# Side-chain recognition between a minibinder and an archaeal HIT domain-containing protein

The target is a HIT domain-containing protein from Archaea.

Target sequence: MKTIFTEIIEGRIPCNLVYENDSVIAFLDINPASRGHTLLVPKEPVERIDQLSRDAAAELGAAIPKVCRAVMKATGAIAYNLIQNNGREAGMTVPHVHIHIIPRYPESSHSFTWNHGSLEQTEAAELAKSIKDSILD

Starting binder sequence: SPKEAELQSLVQSLDRQVESGLPVSDEIVDRIFDVFMAMYEENYGPPTPEKLAMVEEARQRTREYAAEKAAEAAR

In silico complex, binder last:
Amino acid sequence: MKTIFTEIIEGRIPCNLVYENDSVIAFLDINPASRGHTLLVPKEPVERIDQLSRDAAAELGAAIPKVCRAVMKATGAIAYNLIQNNGREAGMTVPHVHIHIIPRYPESSHSFTWNHGSLEQTEAAELAKSIKDSILD
Amino acid sequence: SPKEAELQSLVQSLDRQVESGLPVSDEIVDRIFDVFMAMYEENYGPPTPEKLAMVEEARQRTREYAAEKAAEAAR
């Protein structure tokens, strides 16, 4: 399926390019949450991060530190968030894996907080085992 | 954002029209670039003449791409 990111990757929609190699592309978000808001996108066009091939996931992971260092150096930000949304219910709008790099400044007002819940210890142990047993190589 | 969602929907519509093998009008390509430029100007201000030229070149290349792919699908 074509997405706005496949169009950017293939050069049909312009972008403010930050980094590119054979596996990933990074560019400024056209609708930024903060100065220097950058998208890091695998060229493999899958909707959720759990659908990435091993090689695409490895190349994406390798790119994160170097792009983040460059963004922080160029912006002078004091912190940053990495946000990657999987599914519409988690805030996904483009169905193509992309990592948001959102620089933070002393004046930043954005907040990522959530309500804390709890889980009974026996149920936690059972859930942990179920997750562990569901990991497939 | 609403504009990002609209842009994504337009890209998908263009892809469906191209795969149908029927002629693709320049109107859908133009709307893609109009929405893109509206987002750009809202967030970054007026484009430089160089940026405008790049966007217009990309618009024309996309029209040509769409026509070529639709013709291929029609064969």
């Amino acid at each position: 399926m074509k997405t706005i990111f496949t169009e950017i990757i293939e050069g049909r929609i312009p972008c403010n390019l930050v980094y590119e190699n054979d596996s990933v592309i990074a560019f400024l978000d056209i609708n930024p949450a903060s100065r220097g808001h950058t998208l890091l996108v695998p060229k493999e066009p899958v909707e959720r991060i759990d659908q990435l091939s091993r090689d695409a996931a490895a190349e994406l992971g390798a790119a994160i530190p170097k792009v983040c260092r460059a963004v922080m150096k160029a912006t002078g930000a004091i912190a940053y968030n990495l946000i990657q949304n999987n599914g519409r219910e988690a805030g996904m709008t483009v169905p193509h894996v992309h990592i948001h790099i959102i620089p933070r400044y002393p004046e930043s007002s954005h907040s990522f907080t959530w309500n804390h819940g709890s889980l009974e210890q026996t149920e936690a142990a059972e859930l942990a085992k179920s997750i562990k047993d569901s990991i497939l190589d | 954002s609403p504009k990002e969602a609209e842009l994504q929907s337009l890209v998908q519509s263009l892809d469906r029209q191209v795969e149908s093998g029927l002629p693709v009008s320049d109107e859908i390509v133009d709307r893609i670039f109009d929405v893109f430029m509206a987002m750009y100007e809202e967030n970054y201000g007026p484009p430089t003449p160089e940026k405008l030229a790049m966007v217009e070149e990309a618009r024309q290349r996309t029209r040509e791409y769409a026509a070529e792919k639709a013709a291929e699908a029609a064969r």

All structures and outcomes here are computed predictions, not experimental measurements.

## 1. Tyr40→His, Asn43→Ile, Tyr44→Ile

All three original binder residues lie against target Ile30, and Asn43 and Tyr44 hydrogen-bond to the backbone of its loop. As a result of these mutations, much predicted affinity is lost. No reliable bound arrangement emerges, possibly because isoleucine side chains cannot supply those bonds.

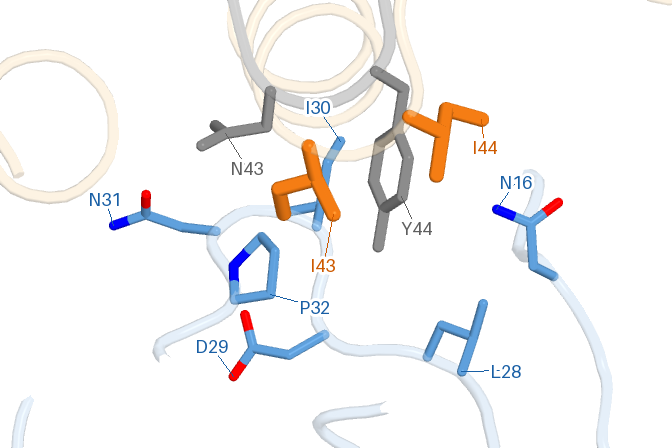
Asn43→Ile and Tyr44→Ile overlaid on the earlier pose near target Asp29 to Pro32, with old side chains gray, new ones orange and target residues blue. Here and below, any dashes link polar atoms that lie close in one sampled model; the discussion ignores those that don't recur across predictions.

## 2. Glu4→Trp, Val11→Trp, Tyr44→Phe

Binder Glu4 sits near target Asp29, Val11 touches target Lys2, Thr3, Ile4 and Glu7, and Tyr44 bonds to the target backbone. With these mutations, modelled binding appears greatly diminished. The binder's placement becomes uncertain. Crowding by tryptophan and loss of the tyrosine hydroxyl are both plausible causes.

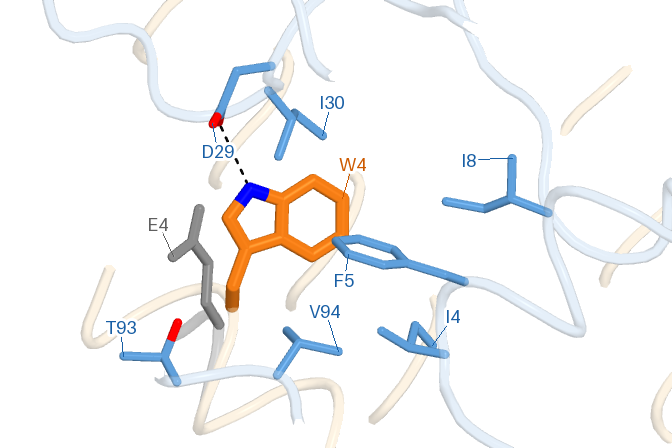
Glu4→Trp near target Ile4, Asp29 and Val94.

## 3. Glu4→Asn, Gln12→Phe, Ala58→Met

Binder Glu4 faces the like charge of target Asp29, Gln12 grazes target Met1 and Lys2, and Ala58 rests on target Pro14. Calculations indicate that this combination strongly disfavors complex formation. No dependable pose remains. Methionine may need more room than position 58 offers, outweighing any relief from charge repulsion.

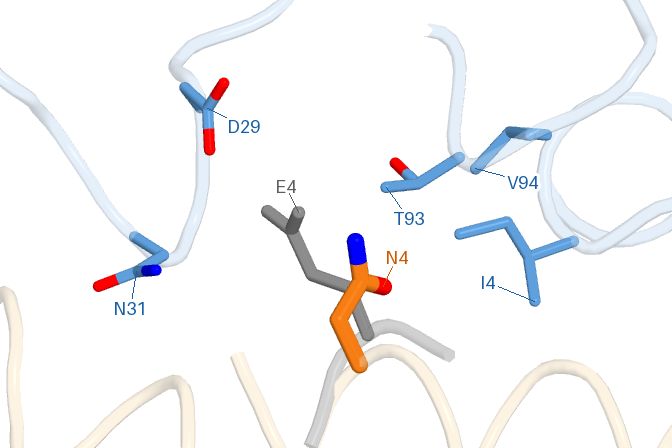
Glu4→Asn overlaid on the earlier pose near target Ile4, Asp29 and Asn31.

## 4. Met39→Phe, Tyr44→Ile, Tyr65→Ala

Binder Met39 and Tyr44 contact target Ile30, while Tyr65 lies against target Arg12. For this binder, the mutations are predicted to hinder binding severely. The mutant cannot be placed with confidence, perhaps because removing both tyrosines sacrifices broad contact surfaces along with hydrogen bonding.

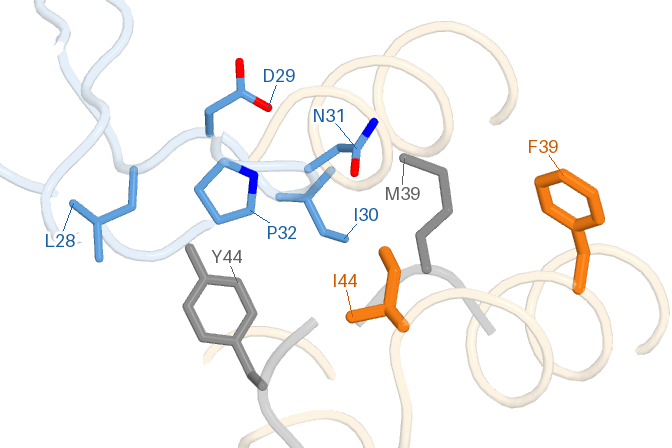
Tyr44→Ile and Met39→Phe overlaid on the earlier pose near target Leu28 to Pro32.

## 5. Glu4→Tyr, Ile32→Arg, Lys51→Glu

In the starting design, still the best so far, Glu4 neighbors target Asp29, Ile32 skims target Ile13, and Lys51 hydrogen-bonds to target Asn16. The predicted consequence is greatly strengthened binding, and all three mutations are carried forward.

Tyr4 hydrogen-bonds to target Asp29 and contacts target Ile4, Ile30 and Asn31. Arg32 forms a salt bridge with target Glu7, while Glu51 hardly reaches target Asn16. The gain probably comes from replacing repulsion with aromatic packing and pairing opposite charges, although the contributions cannot be separated.

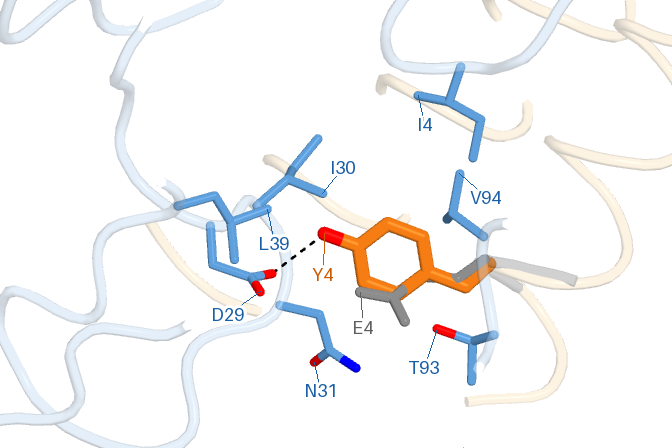
Glu4→Tyr among target Ile4, Asp29, Ile30 and Asn31.

## 6. Arg32→Ala, Phe36→Leu, Glu51→His

Binder Arg32 pairs with target Glu7, Phe36 covers target Ile13, Pro14 and Ile30, and Glu51 brushes target Asn16. As a result of these mutations, predicted affinity falls far below that of the best design so far. Leu36 keeps the same partners, but Ala32 and His51 have no lasting ones. The missing salt bridge is a likely cause, and leucine may also fill its site less well.

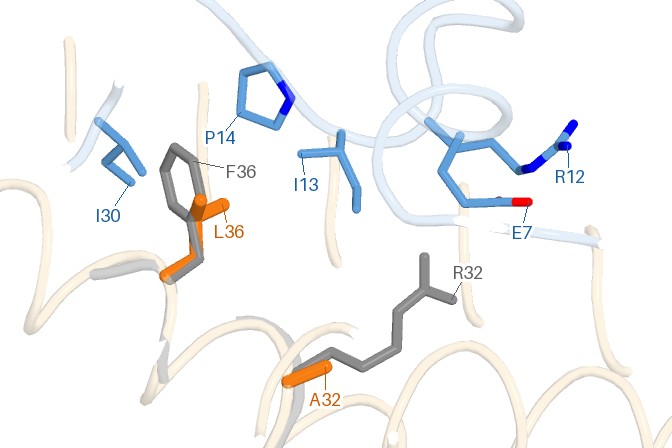
Phe36→Leu and Arg32→Ala near target Glu7, Ile13, Pro14 and Ile30.

## 7. Gln8→Phe, Tyr44→Ile, Ala58→Leu

Binder Gln8 bonds to the target backbone at Lys2 and Ile4, Tyr44 does so at Asp29, and Ala58 nestles against target Arg12 to Pro14. In the presence of these mutations, computed binding appears sharply diminished. No clear pose is found. The hydrophobic replacements forfeit hydrogen bonds, and Leu58 may add crowding.

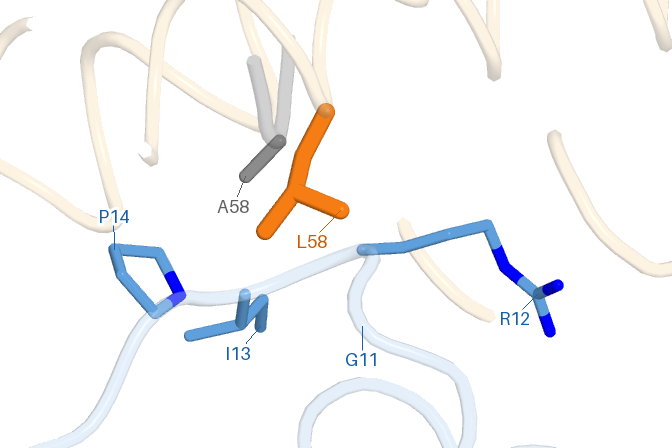
Ala58→Leu overlaid on the earlier pose beside target Gly11 to Pro14.

## 8. Val55→Ala, Thr62→Gln, Tyr65→Arg

Binder Val55 lightly touches target Pro14. Thr62 and Tyr65 contact target Arg12, with Thr62 bonding to its backbone. Calculations indicate that the mutations heavily disfavor association. The bound geometry is unresolved, but glutamine may be too long for the backbone bond, and Arg65 may repel target Arg12.

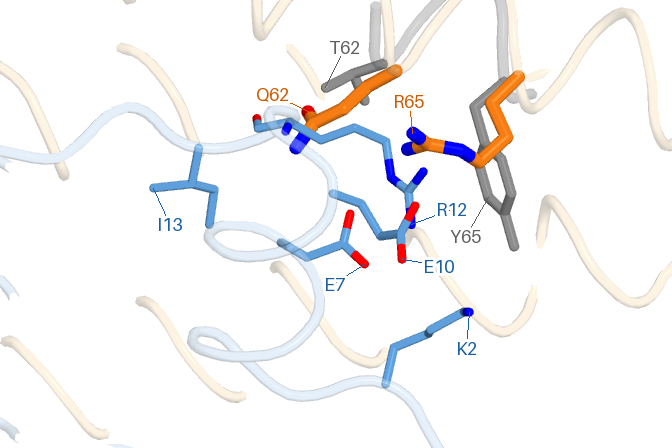
Tyr65→Arg and Thr62→Gln overlaid on the earlier pose near target Lys2 and Arg12.

## 9. Tyr4→His, Thr62→Gln, Tyr65→Asp

Binder Tyr4 spans target Ile4 and Asp29 to Asn31, while Thr62 and Tyr65 meet target Arg12. These mutations are expected to hinder binding greatly. The mutant has no trustworthy pose. Aspartate could attract target Arg12, but any such benefit seems insufficient to offset replacing Thr62 and both tyrosines.

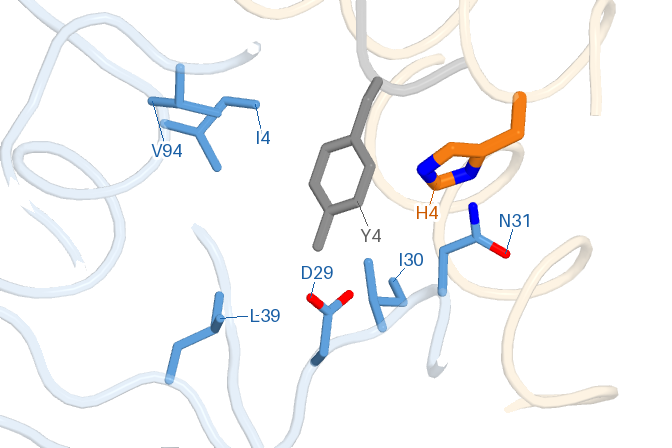
Tyr4→His overlaid on the earlier pose near target Ile4, Asp29 and Ile30.

## 10. Gln12→Met, Met54→Leu, Arg61→His

Binder Gln12, Met54 and Arg61 touch target Met1, Pro14 and Gly11, respectively. The computed consequence is weakened binding. His61 gains a bond to the backbone of target Gly11, but Met12 and Leu54 only graze target Lys2 and Pro14. Looser packing may outweigh the new bond.

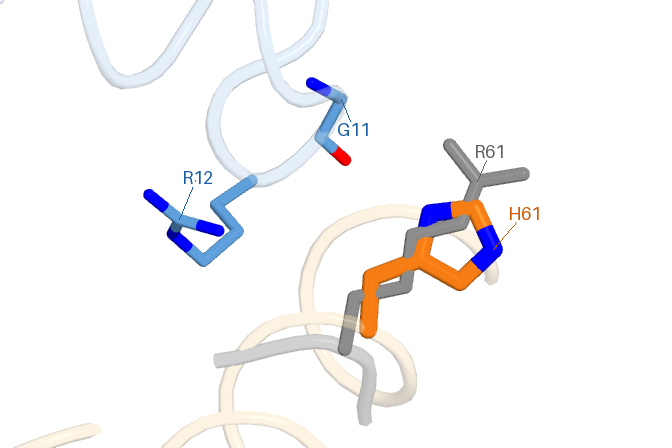
Arg61→His beside target Gly11 and Arg12.

## 11. Met39→Ile, Glu51→Met, Met54→Gln

Binder Met39 contacts target Ile30, Glu51 scarcely meets target Asn16, and Met54 lies on target Pro14. As a result of these mutations, predicted affinity is gained, and this mutant becomes the best design so far.

Ile39 keeps its partner, Met51 and Gln54 both touch target Pro14, and Gln54 bonds to the backbone of target Cys15. Binder Phe33 also comes against target Arg12 and Pro14. Fuller enclosure of the nonpolar proline ring, with a hydrogen bond alongside, plausibly explains the gain.

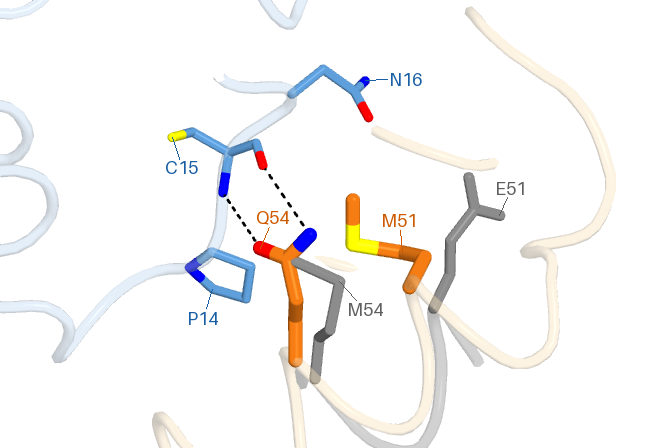
Met54→Gln and Glu51→Met beside target Pro14, Cys15 and Asn16.

## 12. Leu7→Asn, Asp15→Pro, Arg32→Met

Binder Leu7 contacts target Ile4, Asp15 bonds to the backbone of target Lys2, and Arg32 pairs with target Glu7. With these mutations, modelled binding appears greatly diminished. Pro15 touches target Glu7, but Asn7 and Met32 make no persistent contact, and binder Tyr4 leaves target Ile4 and Val94. Lost hydrophobic contact and charge pairing probably matter, and proline may distort the first helix.

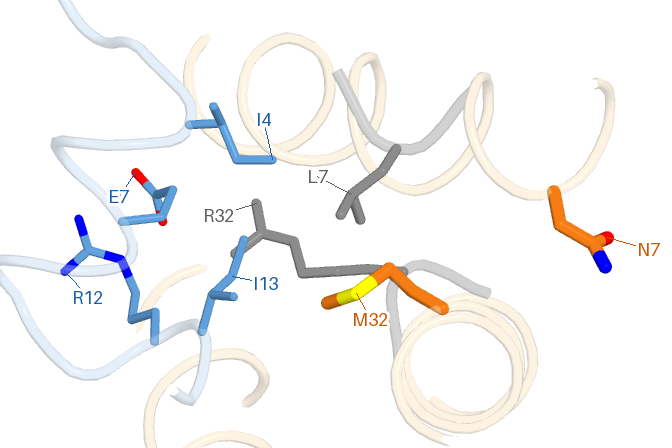
Arg32→Met and Leu7→Asn near target Ile4, Glu7, Arg12 and Ile13.

## 13. Leu7→Phe, Phe36→Leu, Ala58→Ile

Binder Leu7 meets target Ile4, while Phe36 and Ala58 share target Ile13 and Pro14. Calculations indicate that the mutations strongly disfavor the complex. No convincing pose survives. Since mutant 6 retains one with Leu36, added bulk at position 7 or 58 is the likelier cause.

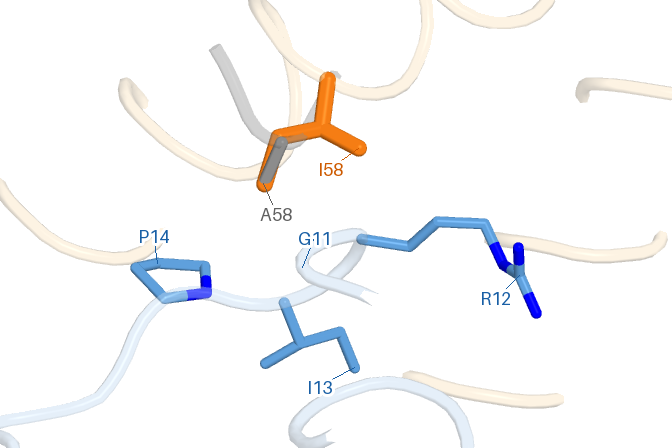
Ala58→Ile beside target Gly11 to Pro14.

## 14. Gln8→Asp, Ile39→Gly, Asn43→Glu

Binder Gln8 touches target Thr3 and Ile4, Ile39 leans on target Ile30, and Asn43 bonds to that residue's backbone. For this binder, the changes are predicted to hinder binding severely. Asp8 keeps a bond to target Ile4, but Gly39 makes little contact and Glu43 loses the backbone bond. A poorer hold on target Ile30 seems responsible, perhaps compounded by glycine loosening the helix.

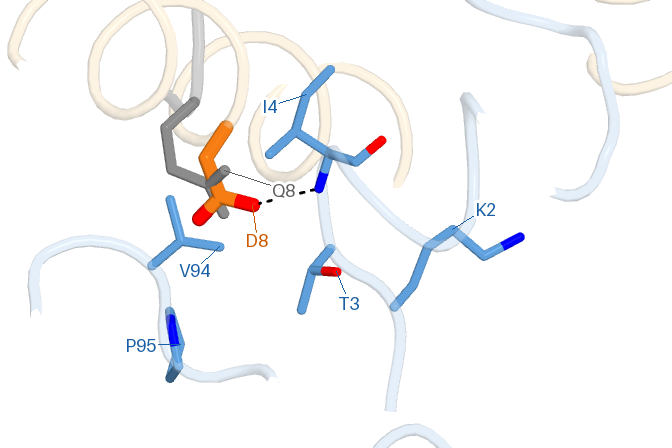
Gln8→Asp near target Lys2, Thr3 and Ile4.

## 15. Gln8→Glu, Gln54→Ser, Tyr65→Arg

Binder Gln8 and Gln54 bond to the target backbone at Ile4 and Cys15, respectively, and Tyr65 covers target Arg12. The predicted consequence is weakened binding. Glu8 retains its bond, the shorter Ser54 does not, and Arg65 approaches the positive target residues Lys2 and Arg12. Both reduced reach and repulsion may contribute.

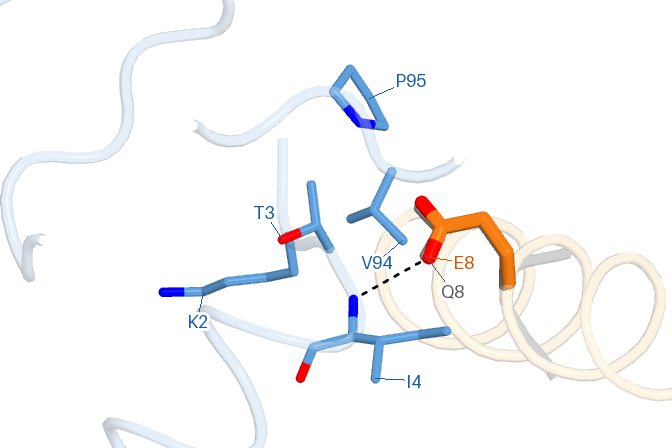
Gln8→Glu near target Thr3, Ile4 and Pro95.

## 16. Val11→His, Asn43→Glu, Arg61→Lys

Binder Val11 sits against target Lys2 to Ile4 and Glu7, Asn43 bonds to the backbone of target Ile30, and Arg61 touches target Gly11. As a result of these mutations, much computed affinity is lost. Lys61 keeps its partner, His11 loses target Lys2, and Glu43 bonds to target Asn31 instead. Binder Asp15 also loses its backbone bond, suggesting poorer anchoring of both the first and second helices.

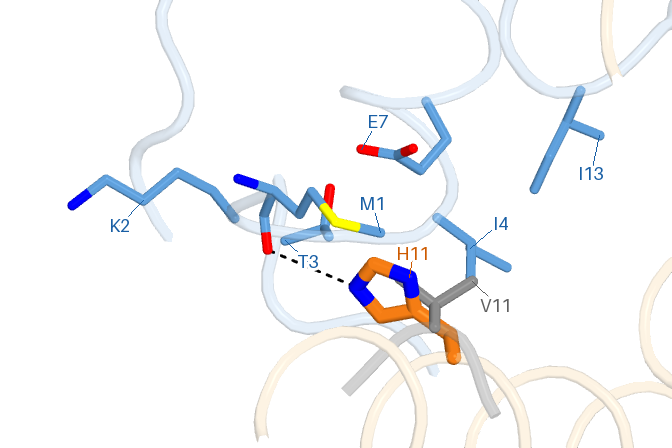
Val11→His near target Lys2, Thr3, Ile4 and Glu7.

## 17. Asp15→Glu, Arg32→Ile, Asn43→Asp

Binder Asp15 and Asn43 bond to the target backbone at Lys2 and Ile30, respectively, and Arg32 pairs with target Glu7. In the presence of these mutations, predicted binding appears sharply diminished. Both bonds disappear, Ile32 disengages, Glu15 nears the like-charged target Glu7, and Asp43 bonds to target Asn31. Attraction to Glu7 seems to give way to repulsion, and aspartate lacks the amide donor that probably suits position 43.

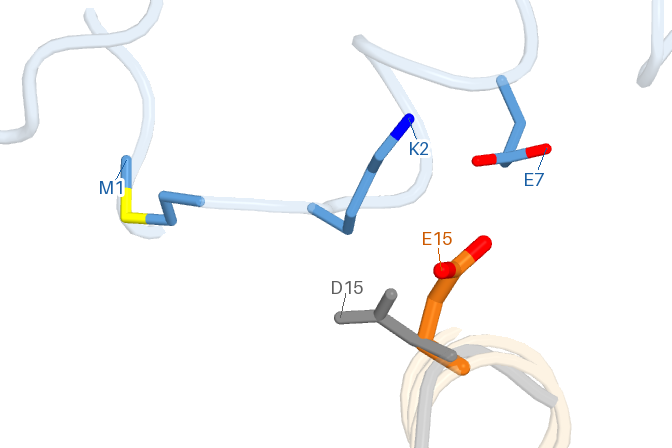
Asp15→Glu near target Met1, Lys2 and Glu7.

## The resulting design and what the target favors

Mutant 11 is the best overall and is predicted to bind far better than the starting design. It carries Glu4→Tyr, Ile32→Arg, Met39→Ile, Lys51→Met (by way of glutamate) and Met54→Gln, and its interface is modelled with confidence.

Final binder sequence: SPKYAELQSLVQSLDRQVESGLPVSDEIVDRRFDVFMAIYEENYGPPTPEMLAQVEEARQRTREYAAEKAAEAAR

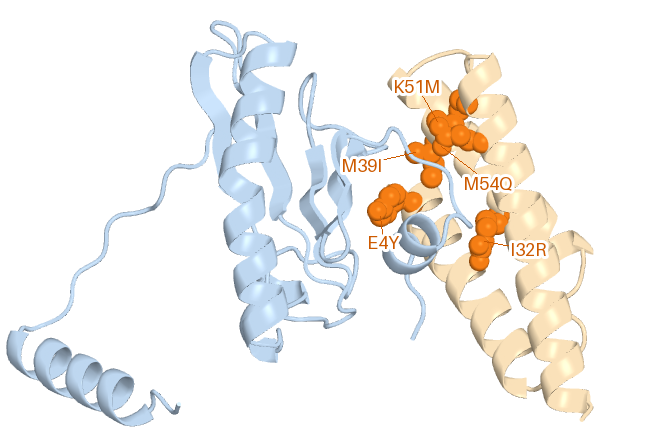
The final complex, with the target pale blue, the binder pale orange and side chains that differ from the start as orange spheres.

The predictions favor hydrophobic cover for three target residues: Ile4 by binder Tyr4, Leu7 and Val11; Pro14 by binder Phe33, Phe36, Met51 and a small Ala58; and Ile30 by binder Phe36, Ile39, Tyr40 and Tyr44. Around these, they favor hydrogen bonds to the target backbone from binder Gln8, Asp15, Asn43, Tyr44, Gln54 and Thr62, and a long, positive Arg32 that reaches target Glu7.

Because every mutant combines several changes, preferences at single positions remain inferences. In the binder, the predictions argue against enlarging Ala58 or Val11, lengthening Thr62, making Asn43 acidic, neutralizing Arg32, or giving up the tyrosines at 44 and 65. They also suggest keeping acidic side chains away from target Glu7 and Asp29.